Engineer: The surface this nanobody covers is a patch of strands and loops on Protein yippee-like, from flowering plants (Mesangiospermae).

The target is: MGRLYIETVQNSGGEGGEGRVRKIFKCKWCKVEFASYYDILSKDFQGRFGRAYLFRNVVNISLGPSEERLLVSGWHTVCDIYCTSCQQILGWKYEKAYEESQKYKEGMYILEKERMLKEGW

The starting binder is: EVQLQASGGGLVQAGGSLRLSCAASGRTSSLNVMAWFRQAPGKEREFVTAISLKNGRASYTDSVKGRFTISRDNAKNTVYLEMNSLKPEDTAVYYCATARPNWAGDVIDPSTFSYWGQGTQVTVSS

A model of the two together, with the target as the first chain:
Amino acid sequence: MGRLYIETVQNSGGEGGEGRVRKIFKCKWCKVEFASYYDILSKDFQGRFGRAYLFRNVVNISLGPSEERLLVSGWHTVCDIYCTSCQQILGWKYEKAYEESQKYKEGMYILEKERMLKEGW
Amino acid sequence: EVQLQASGGGLVQAGGSLRLSCAASGRTSSLNVMAWFRQAPGKEREFVTAISLKNGRASYTDSVKGRFTISRDNAKNTVYLEMNSLKPEDTAVYYCATARPNWAGDVIDPSTFSYWGQGTQVTVSS
Repeated sequence: MGRLYIETVQNSGGEGGEGRVRKIFKCKWCKVEFASYYDILSKDFQGRFGRAYLFRNVVNISLGPSEERLLVSGWHTVCDIYCTSCQQILGWKYEKAYEESQKYKEGMYILEKERMLKEGW
Repeated sequence: EVQLQASGGGLVQAGGSLRLSCAASGRTSSLNVMAWFRQAPGKEREFVTAISLKNGRASYTDSVKGRFTISRDNAKNTVYLEMNSLKPEDTAVYYCATARPNWAGDVIDPSTFSYWGQGTQVTVSS
């Protein structure tokens, strides 16, 4: 088992991010970086306790147990996600969507808006 | 938009049965889930059960498993809650709820639901 490792969010959205303003989301409590603004796939999500954003890539998180959960969008298998530094719950990772129309979410993450701070805008 | 009408409540003795209905009207074709919550006096609204409108698979809170059955009739835009072996602790106002399919929230959390019925009183006497 390795030591806790804290990463810096890279400027996502492709090679040659030259001139692009760095916009990141950070843990509200301990300020570690989670995700780039440019990795948002949708802002029209709801987490457990508030509005959430769907991200394709997230760092500095740890996964909870895999669970089947009935969401308002249908049955899914998810893992809750936690800040690796302070262990605050942040949202969840989609592992499996049972409805074909929802499979685009598999492997993606939701992070609850109120659990994050913005940096760079 | 979506309007929900809950009905079928009443007074029943312990061990009895009731059947609740929740009829949806308005823009119902986009709905994926319908749920029942209940609220006893002085307590917070709590999850009872929910059903996927797409495949009919249901989820139940532990205290009602084996006694309550949710079902759907998509042609009538209605879900039903058959409540058997009722106990005094089942006494509450029962609310049906639904949400837009784009939301990712867990059905056990009432804050994820954007449309609510008025509620129907269920009273179970000893």

Analyst: Every structure and binding outcome here is a model's prediction, and none is an experimental measurement. Numbering is sequential along each chain, with no antibody scheme. The binder's CDR3 lies along target residues Leu70 to Val72, CDR2 meets the target's Trp75, and CDR1 touches its Ser73. The starting binder is our first reference.

Engineer: So if I introduce valine in place of Asn55 and threonine in place of Ser111, does binding go down?

Analyst: No, predicted binding holds steady, and the reference stays. In CDR2, Asn55 only grazes target Trp75 and Glu99, and valine finds no lasting contact. In CDR3, Ser111 brushes target Gln46 and Arg48, and threonine just Gln46. Both positions appear peripheral.

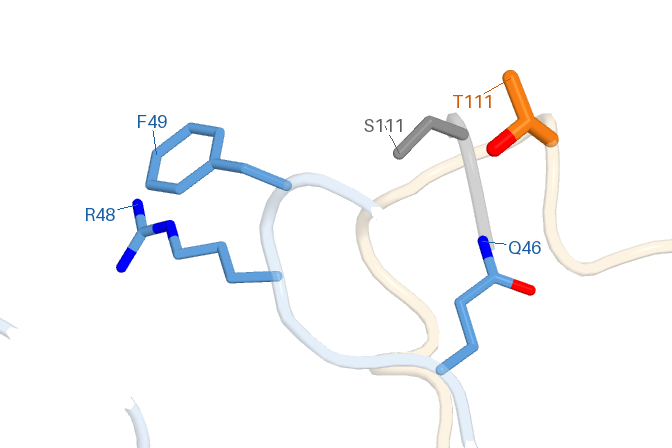
Threonine in place of Ser111, with the old side chain gray, the new one orange, and target Gln46, Arg48 and Phe49 blue. The close-ups each come from a single predicted structure, whose polar contacts are dashed; the discussion ignores those that don't recur across predictions.

Engineer: What's the binding verdict on leucine in place of Pro101?

Analyst: Unfavorable: much weaker predicted binding. This CDR3 proline hardly touches target Ser73, yet the leucine design has no reliable placement. The contacts don't explain that, though proline's ring may help shape the loop.

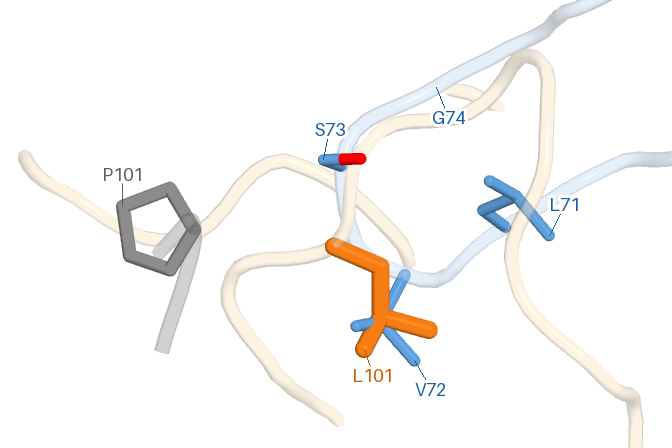
Leucine in place of Pro101, overlaid on the earlier pose, near target Val72 and Ser73.

Engineer: True or false: with methionine in place of both Ala58 and Ala104, the design binds less well than the reference.

Analyst: True, it is predicted to bind less well. Ala58 in CDR2 skims target Trp75, and Ala104 in CDR3 rests against target Phe45. With the methionines, the pose becomes uncertain. Either longer side chain might be hard to accommodate.

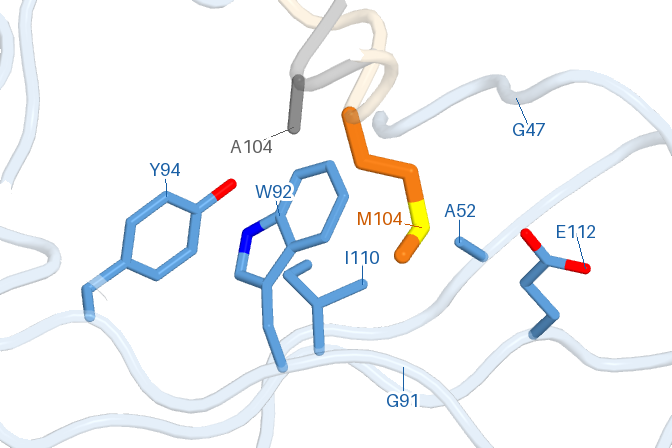
Methionine in place of Ala104, with target Trp92, Tyr94 and Ile110.

Engineer: What does histidine in place of Ser52 do to affinity?

Analyst: Nothing meaningful in the prediction, so it isn't kept. This CDR2 serine barely reaches target Trp75 and Glu99, whereas histidine packs against the first and hydrogen-bonds to the second. However, the binder's Asn32 and Gly105 lose hydrogen bonds to target Ser73 and Gln46, respectively, which may cancel the gain.

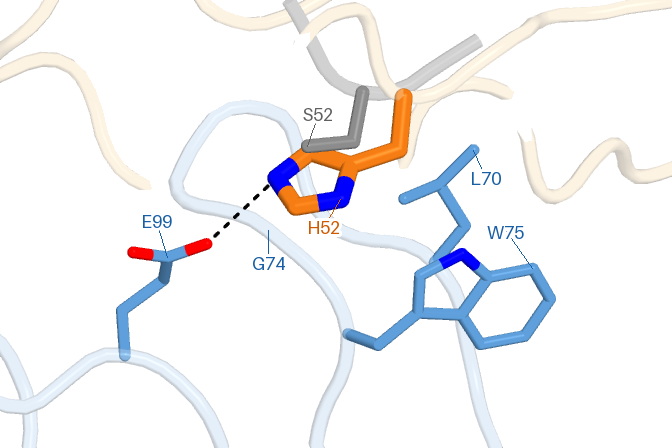
Histidine in place of Ser52, beside target Trp75 and Glu99.

Engineer: What would you expect glycine in place of Arg57 to do to binding, if anything?

Analyst: I'd expect it to weaken binding. Arg57 in CDR2 forms a salt bridge with target Glu68 and meets target Trp75 through packing and a backbone hydrogen bond. Glycine offers neither charge nor reach, and the design has no convincing pose.

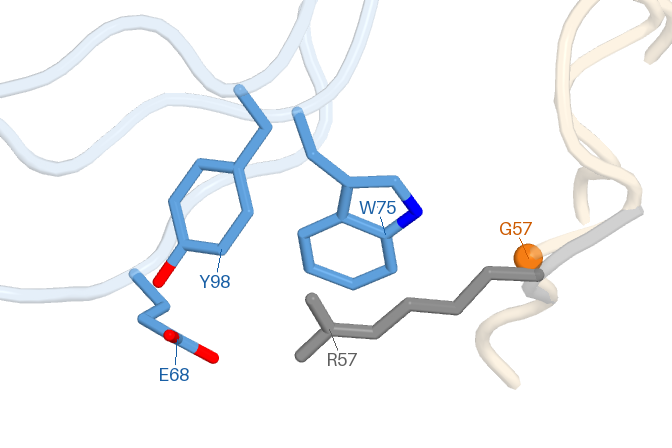
Glycine in place of Arg57, overlaid on the earlier pose, near target Glu68 and Trp75.

Engineer: Which direction does affinity move with isoleucine in place of Val107?

Analyst: Downward, as modelled. Both side chains at this CDR3 position contact target Leu70, Leu71 and Val72, but the backbone hydrogen bond to Leu70 disappears. The binder's Asp106 also loses its salt bridge and packing with target Arg69 and leans on Arg48. One extra carbon may be enough to disturb the backbone pairing.

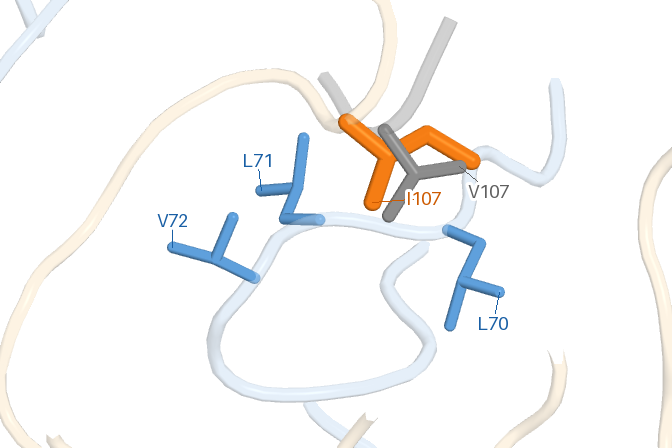
Isoleucine in place of Val107, against target Leu70, Leu71 and Val72.

Engineer: If I introduce tyrosine in place of Asn32, does binding go down?

Analyst: No, predicted binding goes up, and this becomes the reference. Asn32 in CDR1 touches only target Ser73, hydrogen-bonding to its backbone. Tyrosine gives up that bond but lies against the target's Ser73, Gly74, Glu99 and Gln102, with hydrogen bonds to Ser101 and Gln102. Its long, polar-tipped side chain seems to reach surface that asparagine cannot.

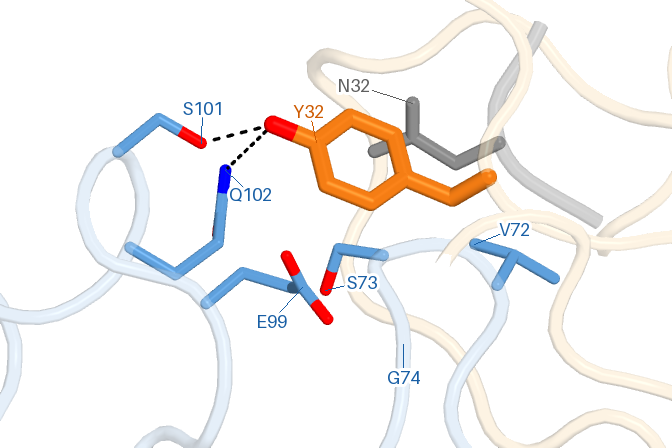
Tyrosine in place of Asn32, with target Ser73, Glu99, Ser101 and Gln102.

Engineer: What's the verdict on serine in place of Arg57?

Analyst: Unfavorable: computed binding is far weaker. Serine manages a hydrogen bond to target Trp75, but the packing there and the salt bridge to target Glu68 are gone. Polarity alone apparently cannot replace arginine.

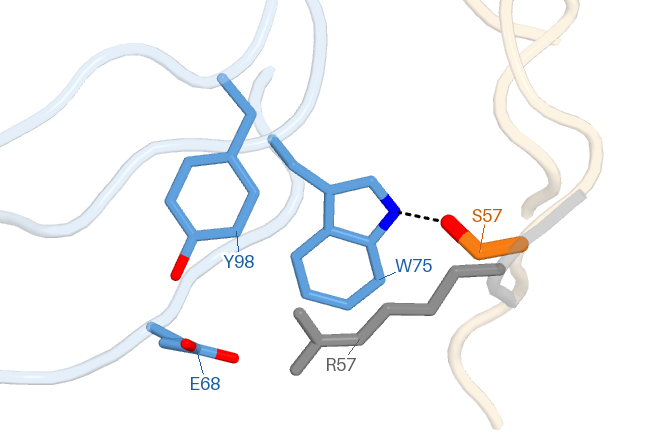
Serine in place of Arg57, near target Glu68 and Trp75.

Engineer: True or false: phenylalanine in place of Lys54, with asparagine in place of Arg57, weakens binding.

Analyst: True, and the predicted loss is large. In the reference, Lys54 of CDR2 rests on target Glu99 while Arg57 pairs with target Glu68. With both positive charges removed, no dependable pose emerges. Losing arginine is a likely cause, but neither mutation is isolated.

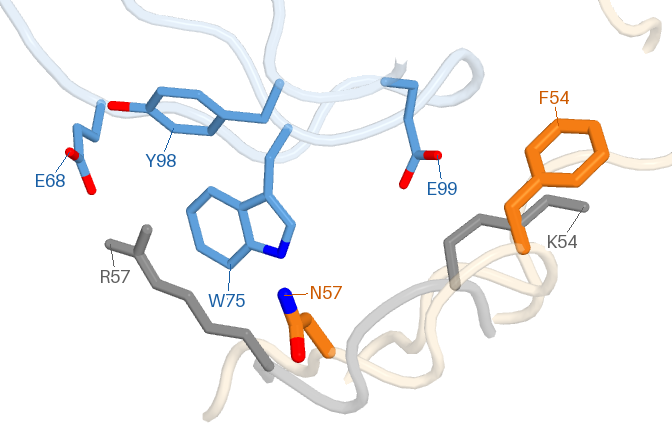
Phenylalanine in place of Lys54 and asparagine in place of Arg57, with target Glu68, Trp75 and Glu99.

Engineer: What do methionine in place of Asp106 and glycine in place of Phe113 do to affinity?

Analyst: They lower predicted affinity. Methionine trades aspartate's salt bridge with target Arg69 for contacts with Gly47, Arg48 and Trp92 and a backbone bond to Val72. Glycine loses phenylalanine's packing on target Val72. The binder's Gly105 and Val107 also lose backbone bonds to target Val72 and Leu70, suggesting that CDR3 slips out of register.

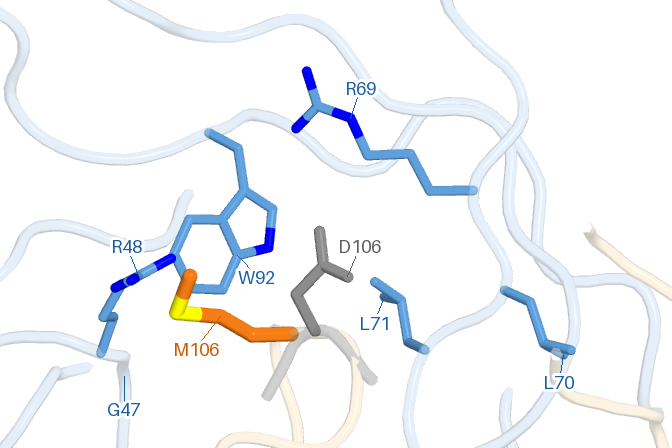
Methionine in place of Asp106, with target Arg48, Arg69 and Trp92.

Engineer: What would you expect from valine in place of Arg57 and tryptophan in place of Ala104?

Analyst: I'd expect much weaker binding. Valine cannot form the salt bridge to target Glu68, and tryptophan puts a large ring where alanine meets target Phe45. The resulting pose is too uncertain to interpret, and either mutation could contribute.

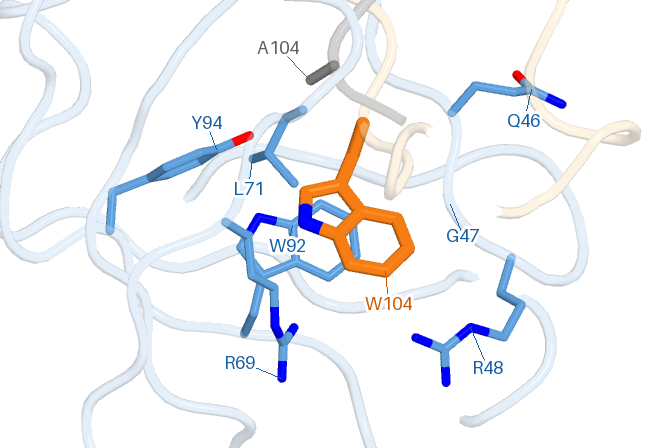
Tryptophan in place of Ala104, with target Gln46, Arg48 and Trp92.

Engineer: Which way does affinity move with isoleucine in place of Asp106 and tryptophan in place of Val107?

Analyst: Downward, by prediction. Valine's packing along target Leu70 to Val72 and its backbone bond vanish, with tryptophan lying against target Arg48 and Arg69 instead. Isoleucine lacks aspartate's salt bridge and takes over the bond to target Val72 from the binder's Gly105. Again the loop seems displaced.

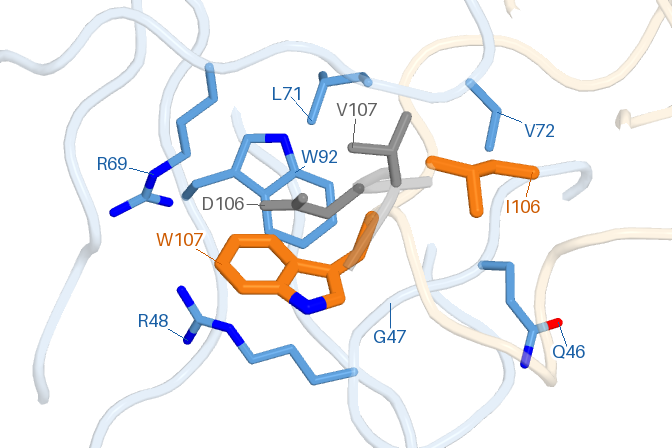
Isoleucine in place of Asp106 and tryptophan in place of Val107, with the old binder overlaid on the new pose, near target Arg48, Arg69 and Val72.

Engineer: So if I introduce serine in place of Trp103 and valine in place of Ala104, does binding go down?

Analyst: No, modelled binding goes up, and both join Tyr32 in the reference. Serine gives up tryptophan's contact with target Gln46 and only grazes Val72, while valine stays against target Phe45. The binder's Asp106 loses its salt bridge to target Arg69. Valine may cover Phe45 better, but the contacts don't clearly explain the gain or credit either mutation.

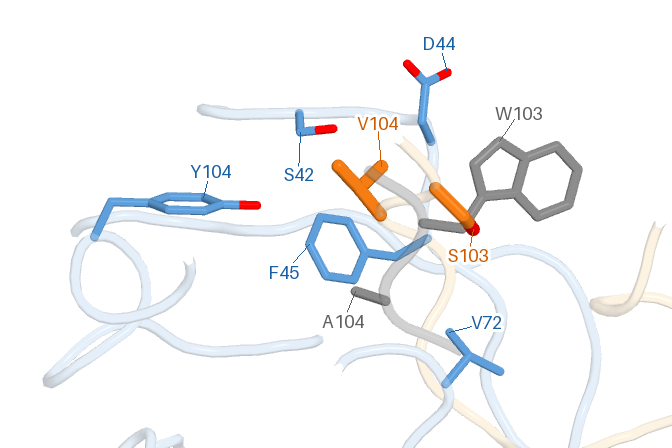
Serine in place of Trp103 and valine in place of Ala104, with the old binder overlaid on the new pose, near target Phe45 and Val72.

Engineer: What's the verdict on proline in place of Asp106 and valine in place of Thr112?

Analyst: Favorable: stronger predicted binding, so both CDR3 mutations are kept. In the outgoing reference, Asp106 contacts target Phe45 and hydrogen-bonds to Val72 and Tyr94, while Thr112 rests on target Gln46. Both replacements touch the target only lightly, so their own contacts don't explain the improvement. Proline might favor a useful loop shape.

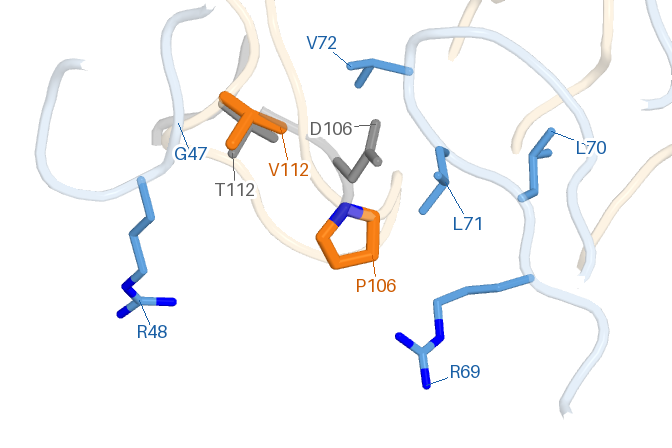
Proline in place of Asp106 and valine in place of Thr112, with the old binder overlaid on the new pose, near target Arg48, Arg69 and Leu71.

Engineer: True or false: with glycine in place of Ser59 and phenylalanine in place of Val107, binding falls short of the reference.

Analyst: True, predicted binding falls far short. Ser59 in CDR2 sits against target Leu70 and Trp75, and Val107 also holds that leucine. The new design has no trustworthy pose, perhaps because it removes support at one spot and crowds another.

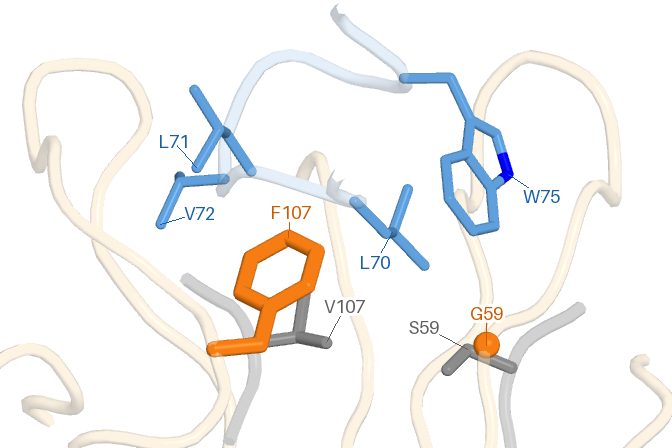
Glycine in place of Ser59 and phenylalanine in place of Val107, with target Leu70, Val72 and Trp75.

Engineer: What does asparagine in place of Tyr32 do to affinity?

Analyst: Nothing meaningful: predicted affinity holds steady, and the reference keeps tyrosine. Asparagine retains the contact with target Ser73 but loses those with Glu99, Ser101 and Gln102, and the binder's Val33 leaves target Leu70. The altered CDR3 may make tyrosine's reach less important.

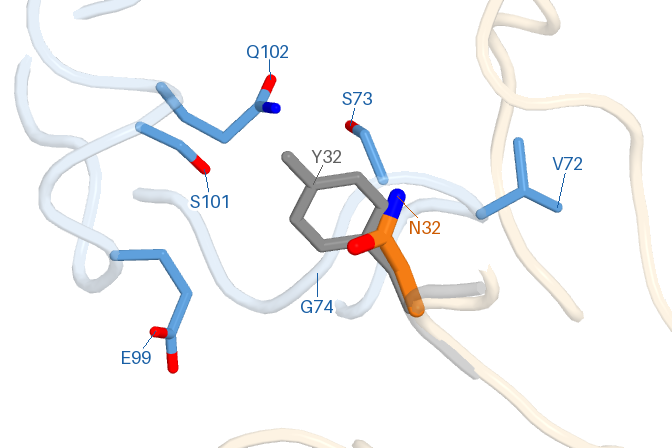
Asparagine in place of Tyr32, with target Ser73, Ser101 and Gln102.

Engineer: Which design is best overall?

Analyst: The one carrying Tyr32, Ser103, Val104, Pro106 and Val112. It has a confidently modelled interface and is predicted to bind far better than the start.

Its sequence is: EVQLQASGGGLVQAGGSLRLSCAASGRTSSLYVMAWFRQAPGKEREFVTAISLKNGRASYTDSVKGRFTISRDNAKNTVYLEMNSLKPEDTAVYYCATARPNSVGPVIDPSVFSYWGQGTQVTVSS

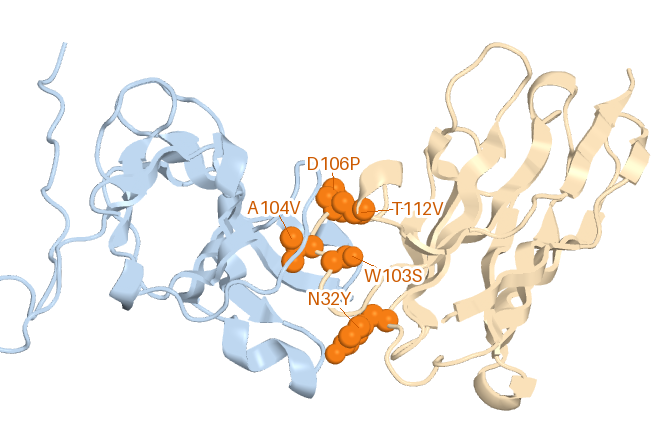
The final complex, with the target pale blue, the binder pale orange and the side chains that differ from the start as orange spheres.

Engineer: What does this target want from a binder?

Analyst: The predictions favor a CDR3 that pairs backbone to backbone with it: the binder's Val104 with target Gln46, Gly105 with Val72, and Val107 with Leu70. Compact hydrophobic side chains suit binder positions 104 and 107, and the binder's Val33, Ala99 and Phe113 surround target Val72. Position 106 needs no charge when it is proline in the final loop, where Asp109 pairs with target Arg48.

In CDR2, they favor the long, positive Arg57 against target Glu68 and Trp75. In CDR1, Tyr32 helps with the original CDR3 but appears optional with the final one. They argue against replacing Arg57, putting leucine at 101, or enlarging Val107, even to isoleucine.